# Designing a nanobody against a cytochrome c domain protein

The target is a cytochrome c domain-containing protein from Pseudomonadota, possibly one domain of a longer chain. The site combines helical residues, including a glutamate, a methionine and a histidine, with loops carrying a lysine and an aspartate.

Target sequence: MGFTTRLRPLTVSLLLFSATAIQAEIPSPDSDESIAKGSELYMHFCTECHGKDGRALMDVISDATDLTDPDVYYNGSTREDIYRSISDGAGVGMPPWKTQLSDEQDIWHLVNFIRSLWTEEQRSAQ

Starting nanobody, 119 residues: QVQLAETGGGLVQPGGARTLSCAASESILSFEMIGWYRQAPGKPRELVAEITGVGYTSYGDSLKGRFTISRDNAANTVNLQMNNLAPEDTALYYCNAFAFINREAQDYWGQGTQVTVSS

Predicted starting complex, target first:
Amino acid sequence: MGFTTRLRPLTVSLLLFSATAIQAEIPSPDSDESIAKGSELYMHFCTECHGKDGRALMDVISDATDLTDPDVYYNGSTREDIYRSISDGAGVGMPPWKTQLSDEQDIWHLVNFIRSLWTEEQRSAQ
Amino acid sequence: QVQLAETGGGLVQPGGARTLSCAASESILSFEMIGWYRQAPGKPRELVAEITGVGYTSYGDSLKGRFTISRDNAANTVNLQMNNLAPEDTALYYCNAFAFINREAQDYWGQGTQVTVSS
Repeated sequence: MGFTTRLRPLTVSLLLFSATAIQAEIPSPDSDESIAKGSELYMHFCTECHGKDGRALMDVISDATDLTDPDVYYNGSTREDIYRSISDGAGVGMPPWKTQLSDEQDIWHLVNFIRSLWTEEQRSAQ
Repeated sequence: QVQLAETGGGLVQPGGARTLSCAASESILSFEMIGWYRQAPGKPRELVAEITGVGYTSYGDSLKGRFTISRDNAANTVNLQMNNLAPEDTALYYCNAFAFINREAQDYWGQGTQVTVSS
């Protein structure tokens, strides 16, 4: 008569903290972290013209684009189109932002936030 | 249901100071933006000051640096320090909070607190 005691193997997960600099990497479009960073930038820089909700319904401030409707974007609504519109400007009233948003990641965070205002159908079409 | 409660209003002499406080029924860190608007009789409502979750601030153009917004996370309040008050600052002051809830824009307003600067 022998007792066999099952011992669970102790797995020691070694967390390797690699300090690899991944330059010019575009943040994931569905990243909650990127969308949250984009929201902070948007609230600081963009709401005077586009409104807090992106709809540009503030009738006393501007004729800015309704960001919740990708069909009305002057320069198109792909992620790269939105990036260029923020970086380089769009139309008469949207200035270039690349000098004020010097970290390219910040412009991509704004792109991800703006796309988060769309429906799932709208995001899937792009 | 989010509720915002303003305190600190009242009568003040020209050149005086006053601190308004907004208490929220939810954590103030859950809002994308929280701050203060004002409306004088017969005038449109205007931005006074607002602050984001990480602490970016914005001020209305007409305030000339006399007002300061701050958060008190421990008290769960957003405070407006008003200095060098003048009769043109007489208005009903509203707390406002903005958030996205399930991707839907939500905009919350307090009842307002009256600040009256004697002429």

Numbering is sequential along each chain rather than following an antibody scheme. All structures and binding effects here are computed, not measured. Each mutant is made from, and compared with, the best design so far, called the incumbent. Replacements are always in the binder.

## CDR2 and its partners

Q: What does Y56L do in CDR2?

A: It brings a large predicted loss. The binder's Tyr56 packs against target His44, while the leucine mutant has no reliable modelled pose. Losing the ring may matter in this setting, though that need not hold in others. The starting design stays.

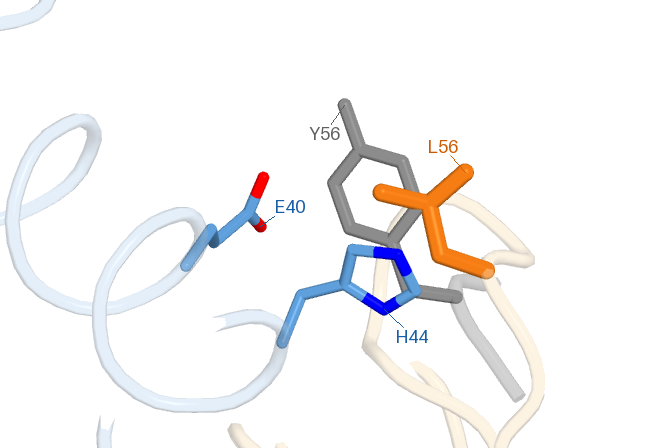
Y56L near target Glu40 and His44, with the old side chain gray, the new one orange and target residues blue. In every panel, a dashed line is a polar contact in that particular model; some don't hold up in repeat predictions, and the text doesn't count them.

Q: What about G53P in CDR2 with A105V in CDR3?

A: This mutant underperforms badly in silico. In the incumbent, Gly53 makes a backbone hydrogen bond to target Glu40, and Ala105 only grazes target Asp53. Proline lacks a backbone NH and valine adds bulk, but with no dependable pose, neither can be singled out.

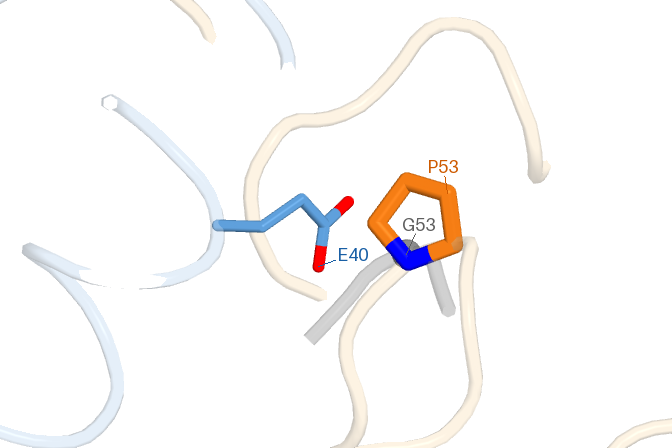
G53P beside target Glu40.

Q: How do V54A and Y56L fare together in CDR2?

A: The pair is predicted to bind more tightly and becomes the incumbent. Ala54 keeps valine's backbone hydrogen bond and packing with target Glu40, Leu56 takes over the packing on target His44, and binder Thr52 gains contact with target Met43. Since Y56L alone fares poorly, V54A makes the difference here, perhaps by letting the loop settle differently.

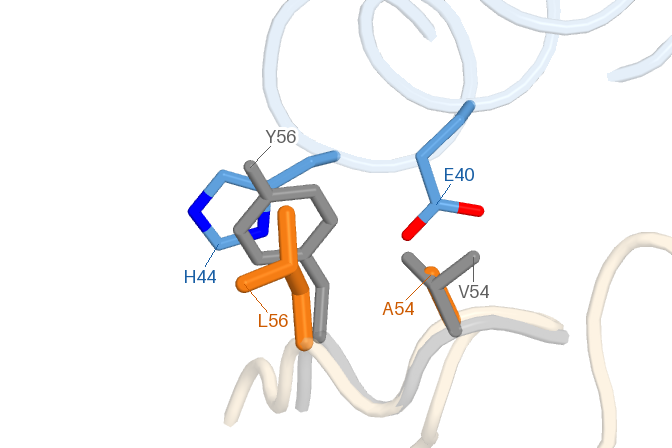
V54A and Y56L with target Glu40 and His44.

Q: What follows from G53N and A54K in the same loop?

A: A large loss is predicted. The incumbent's Gly53 now only brushes target Glu40, while Ala54 bonds to it and packs against it. Lysine might seem a natural partner for glutamate, yet the mutant finds no convincing pose. Two larger side chains may crowd this turn.

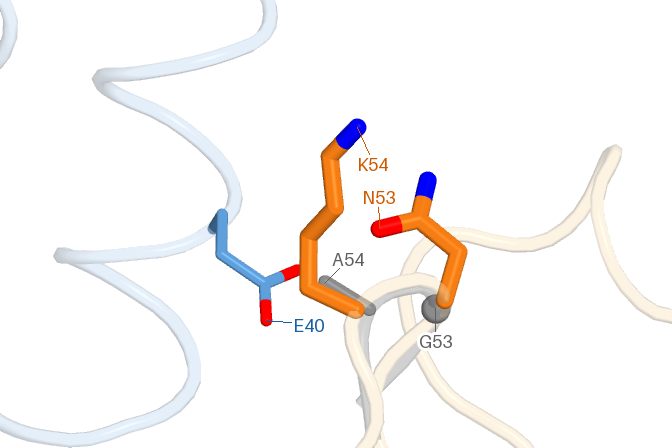
G53N and A54K near target Glu40.

## The surface around target Met43 and Lys52

Q: What happens with M33W in CDR1 and A54H in CDR2?

A: They are expected to reduce affinity sharply. Binder Met33 lies against target Met43 and Lys52, and Ala54 against target Glu40. With rings at both positions, the complex cannot be modelled with confidence. Excess bulk is plausible at either.

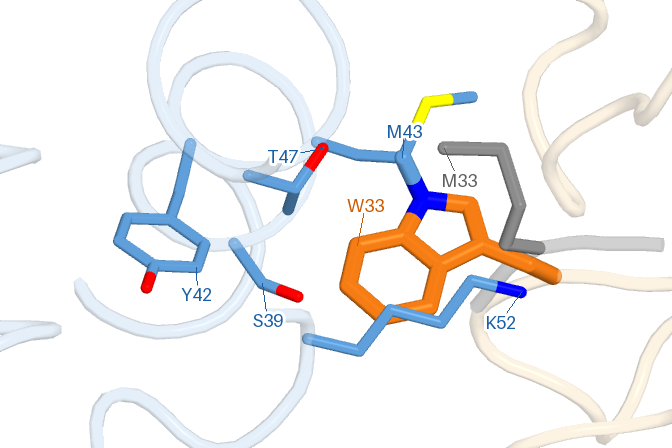
M33W among target Ser39, Tyr42, Met43, Thr47 and Lys52.

Q: How does E32Q in CDR1 combine with F98L in CDR3?

A: The mutant is predicted to bind far more weakly. Binder Glu32 rests on target Met43, and Phe98 spans target Met43, Lys52 and Asp53. No trustworthy pose remains. Leucine may cover that patch less well than a flat ring, but the charge removed at 32 is not tested separately.

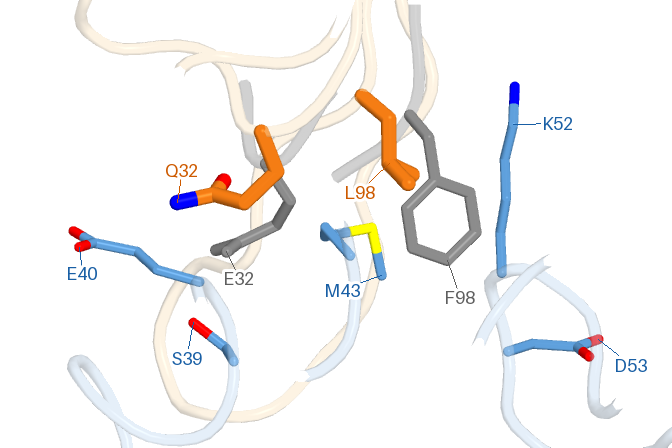
E32Q and F98L with target Ser39, Glu40, Met43, Lys52 and Asp53.

Q: What does M33L do by itself in CDR1?

A: It yields a predicted gain and is carried forward. Leucine packs on target Met43 and Lys52 as methionine does, and its less flexible side chain may fit at lower cost. Binder Ser58 gains a hydrogen bond to target His44, and the salt bridge to target Lys52 passes from binder Glu50 to Asp107.

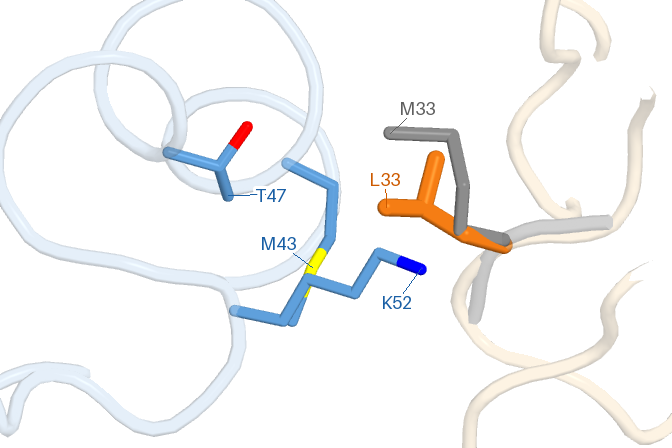
M33L with target Met43, Thr47 and Lys52.

## Contacts across the three loops

Q: What comes of S58G in CDR2 with R103W in CDR3?

A: The combination is expected to hurt. Ser58 hydrogen-bonds to target His44, and Arg103 to the backbone of target Trp118, whereas neither new residue holds a steady contact. Removing the positive charge near target Arg123 apparently does not make up for those bonds.

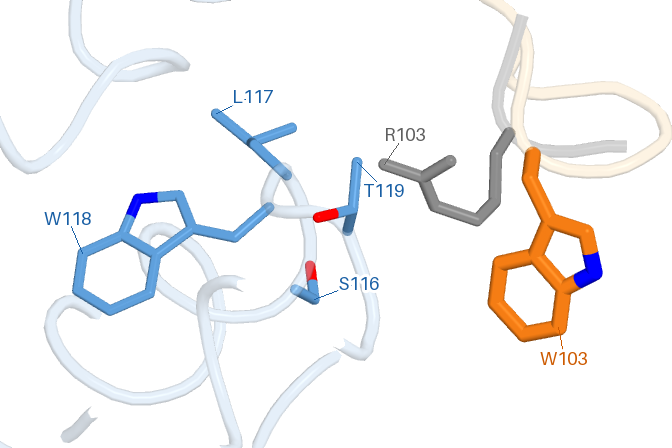
R103W near target Ser116, Leu117, Trp118 and Thr119.

Q: And S58G alongside A54L?

A: This mutant underperforms in silico. Leu54 preserves alanine's contacts with target Glu40, but Gly58 loses the bond to target His44, and binder Thr52 leaves target Met43. The missing serine hydroxyl is common to both glycine mutants, making it a likely, though unproven, cause.

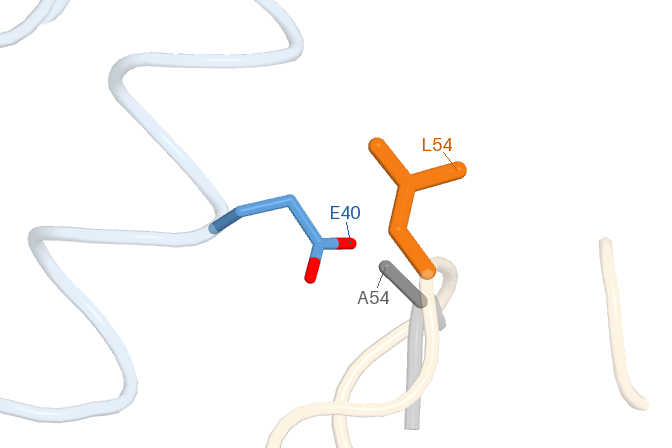
A54L beside target Glu40.

Q: What is the effect of E32N in CDR1 with N102G in CDR3?

A: They are expected to enhance affinity, and both enter the incumbent. Asn32 keeps the packing on target Met43 and adds a hydrogen bond to target Ser39. Position 102 has no steady contact before or after, though glycine could alter the loop's shape. Binder Phe100 reaches target Met43, and Arg103 packs on target Thr119, no longer close to target Arg123. The binder's Asp107 salt bridge is lost. Credit cannot be divided between the replacements.

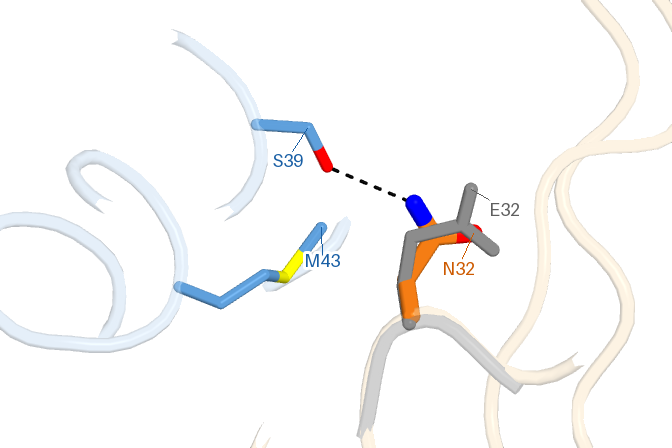
E32N with target Ser39 and Met43.

Q: What does A105R do in CDR3?

A: The result is a large predicted loss. Ala105 makes only glancing contact with target Asp53, and although arginine could in principle pair with that acid, no credible pose emerges. So slight a contact does not explain the result, but the loop may lack room for a bigger residue.

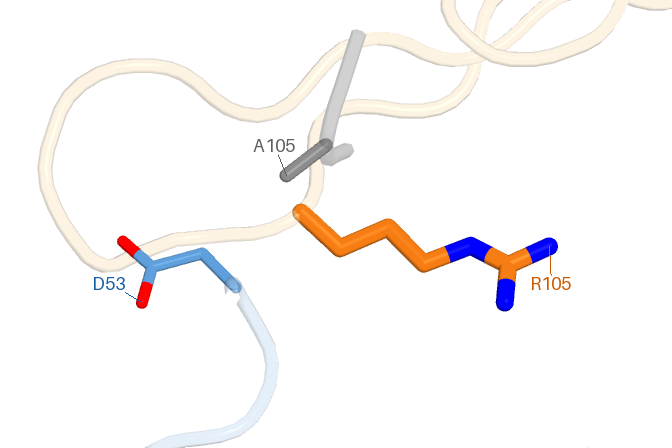
A105R near target Asp53.

Q: How do G53P and S58N perform in CDR2?

A: They outperform the incumbent in silico and are kept. Asn58 retains serine's hydrogen bond to target His44 and adds one to the backbone of target Met43, suiting an amide that can both donate and accept. Pro53 gives up glycine's backbone bond to target Glu40, but binder Thr52 and Leu56 gain packing there, while Phe100 leaves target Met43. Proline is thus tolerated in this setting, although neither replacement is isolated.

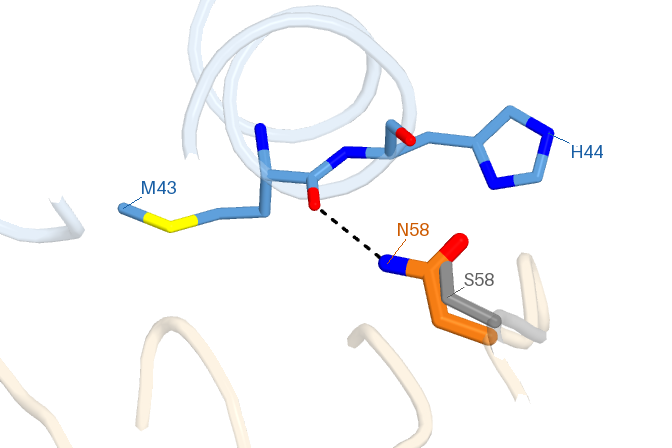
S58N with target Met43 and His44.

## The CDR1 contact patch and its neighbours

Q: What about L33W in CDR1 with F98H in CDR3?

A: Much weaker binding is predicted. Leu33 and Phe98 both pack on target Met43 and Lys52, with Phe98 also reaching target Asp53. The mutant cannot be placed reliably. Enlarging one residue and making the other more polar may disrupt their shared nonpolar surface.

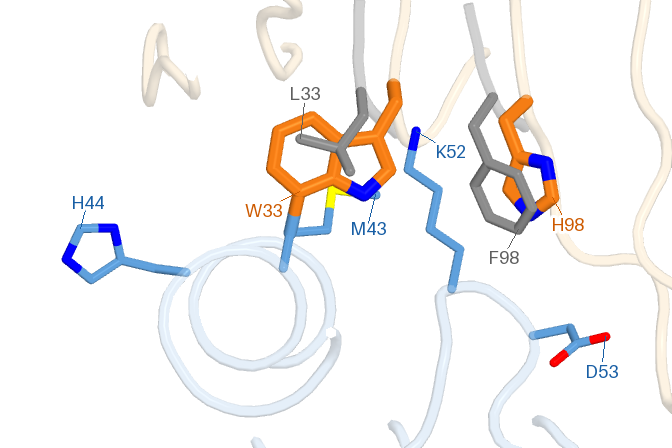
L33W and F98H with target Met43, His44, Lys52 and Asp53.

Q: And L33W with T52H in CDR2?

A: This pair is expected to hurt greatly. It replaces the leucine lying on target Met43 and Lys52 and the threonine that bonds to and packs on target Glu40, leaving no secure pose. Every Trp33 mutant fares poorly, suggesting limited space, though each carries a second replacement.

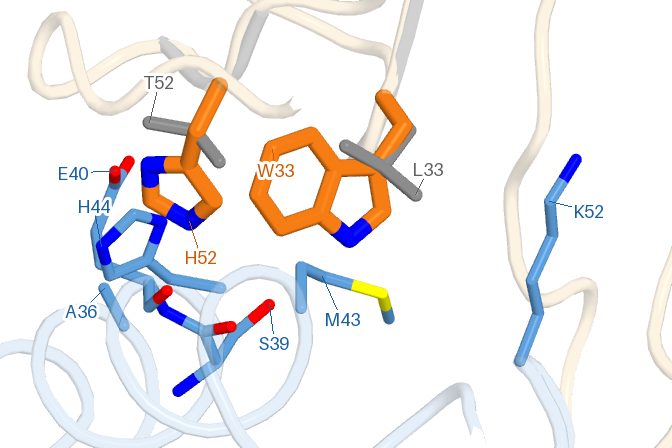
T52H and L33W, laid onto the incumbent's pose, near target Ser39, Glu40, Met43, His44 and Lys52.

Q: What does N32T do in CDR1?

A: It gives a predicted loss. Threonine still packs on target Met43 but lacks asparagine's hydrogen bond to target Ser39. Its hydroxyl probably cannot reach as far as the amide.

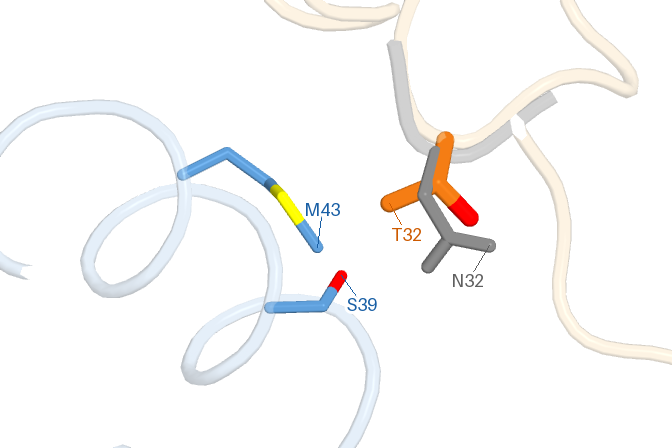
N32T with target Ser39 and Met43.

Q: How do T52R in CDR2 and R103M in CDR3 fare?

A: They underperform by a wide margin in silico. Thr52 bonds to and packs on target Glu40, and Arg103 rests on target Thr119, but the mutant's placement is uncertain. Arg52 may be too long despite its complementary charge, or Arg103 may be missed.

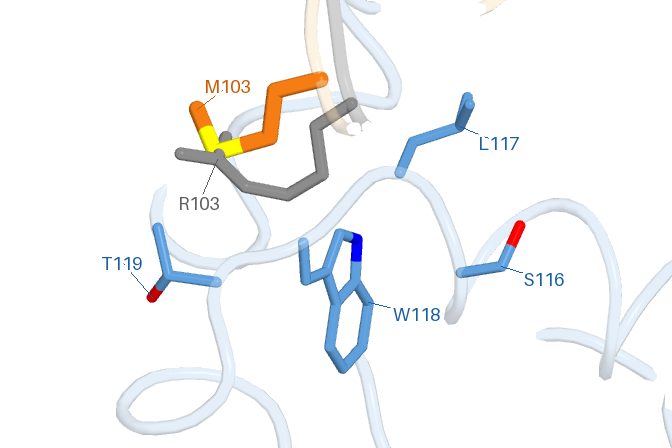
R103M, laid onto the incumbent's pose, near target Ser116, Leu117, Trp118 and Thr119.

Q: What happens with N32V in CDR1?

A: It is expected to reduce affinity greatly. Valine keeps neither the bond to target Ser39 nor the packing on target Met43. Binder Thr52 and Leu56 also lose packing on target Glu40, and Thr57 its backbone bond to target His44, while Pro53 gains packing on that glutamate. Position 32 seems to influence how CDR2 sits.

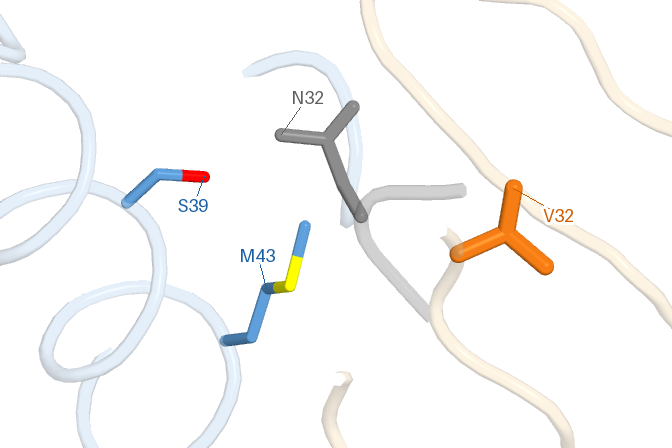
N32V near target Ser39 and Met43.

## What this target wants from a binder

The best design carries E32N, M33L, G53P, V54A, Y56L, S58N and N102G. It far outperforms the start in silico and has a confidently predicted interface.

Final sequence: QVQLAETGGGLVQPGGARTLSCAASESILSFNLIGWYRQAPGKPRELVAEITPAGLTNYGDSLKGRFTISRDNAANTVNLQMNNLAPEDTALYYCNAFAFIGREAQDYWGQGTQVTVSS

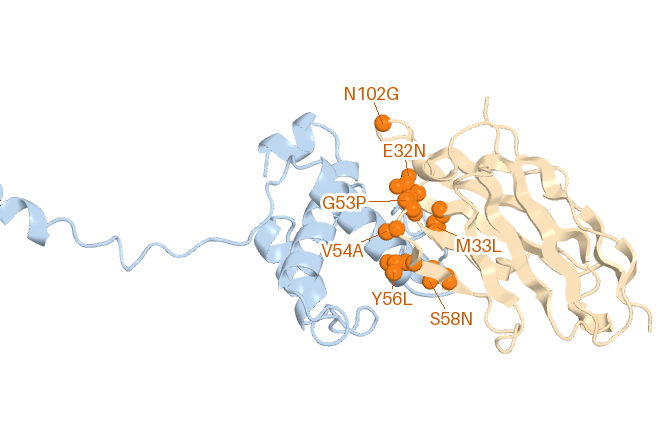
The final complex, with the target pale blue, the binder pale orange and side chains that differ from the start as orange spheres.

The predictions favor nonpolar cover over target Met43 and Lys52, supplied by binder Leu33 and Phe98, with amides nearby: Asn32 for target Ser39, and Asn58 for target His44 and the Met43 backbone. Around target Glu40 and His44, they favor a compact CDR2 with Thr52, Pro53, Ala54 and Leu56, where the effect of one replacement can depend on the others.

In the final model, target Lys52 also receives hydrogen bonds from binder Tyr37 and Asn96 and a salt bridge from Asp107. Binder Phe100 covers target Asp53, Phe113 and Leu117. These binder positions are untested.

The predictions disfavor threonine or valine at binder position 32 and arginine at 105. Less certainly, because they come in pairs, they disfavor tryptophan at 33, large residues at 52 or 54, glycine at 58, and replacing Phe98 or Arg103. No mutant that adds a positive charge near a target acid brings a predicted gain, so fit appears to matter more than charge pairing alone.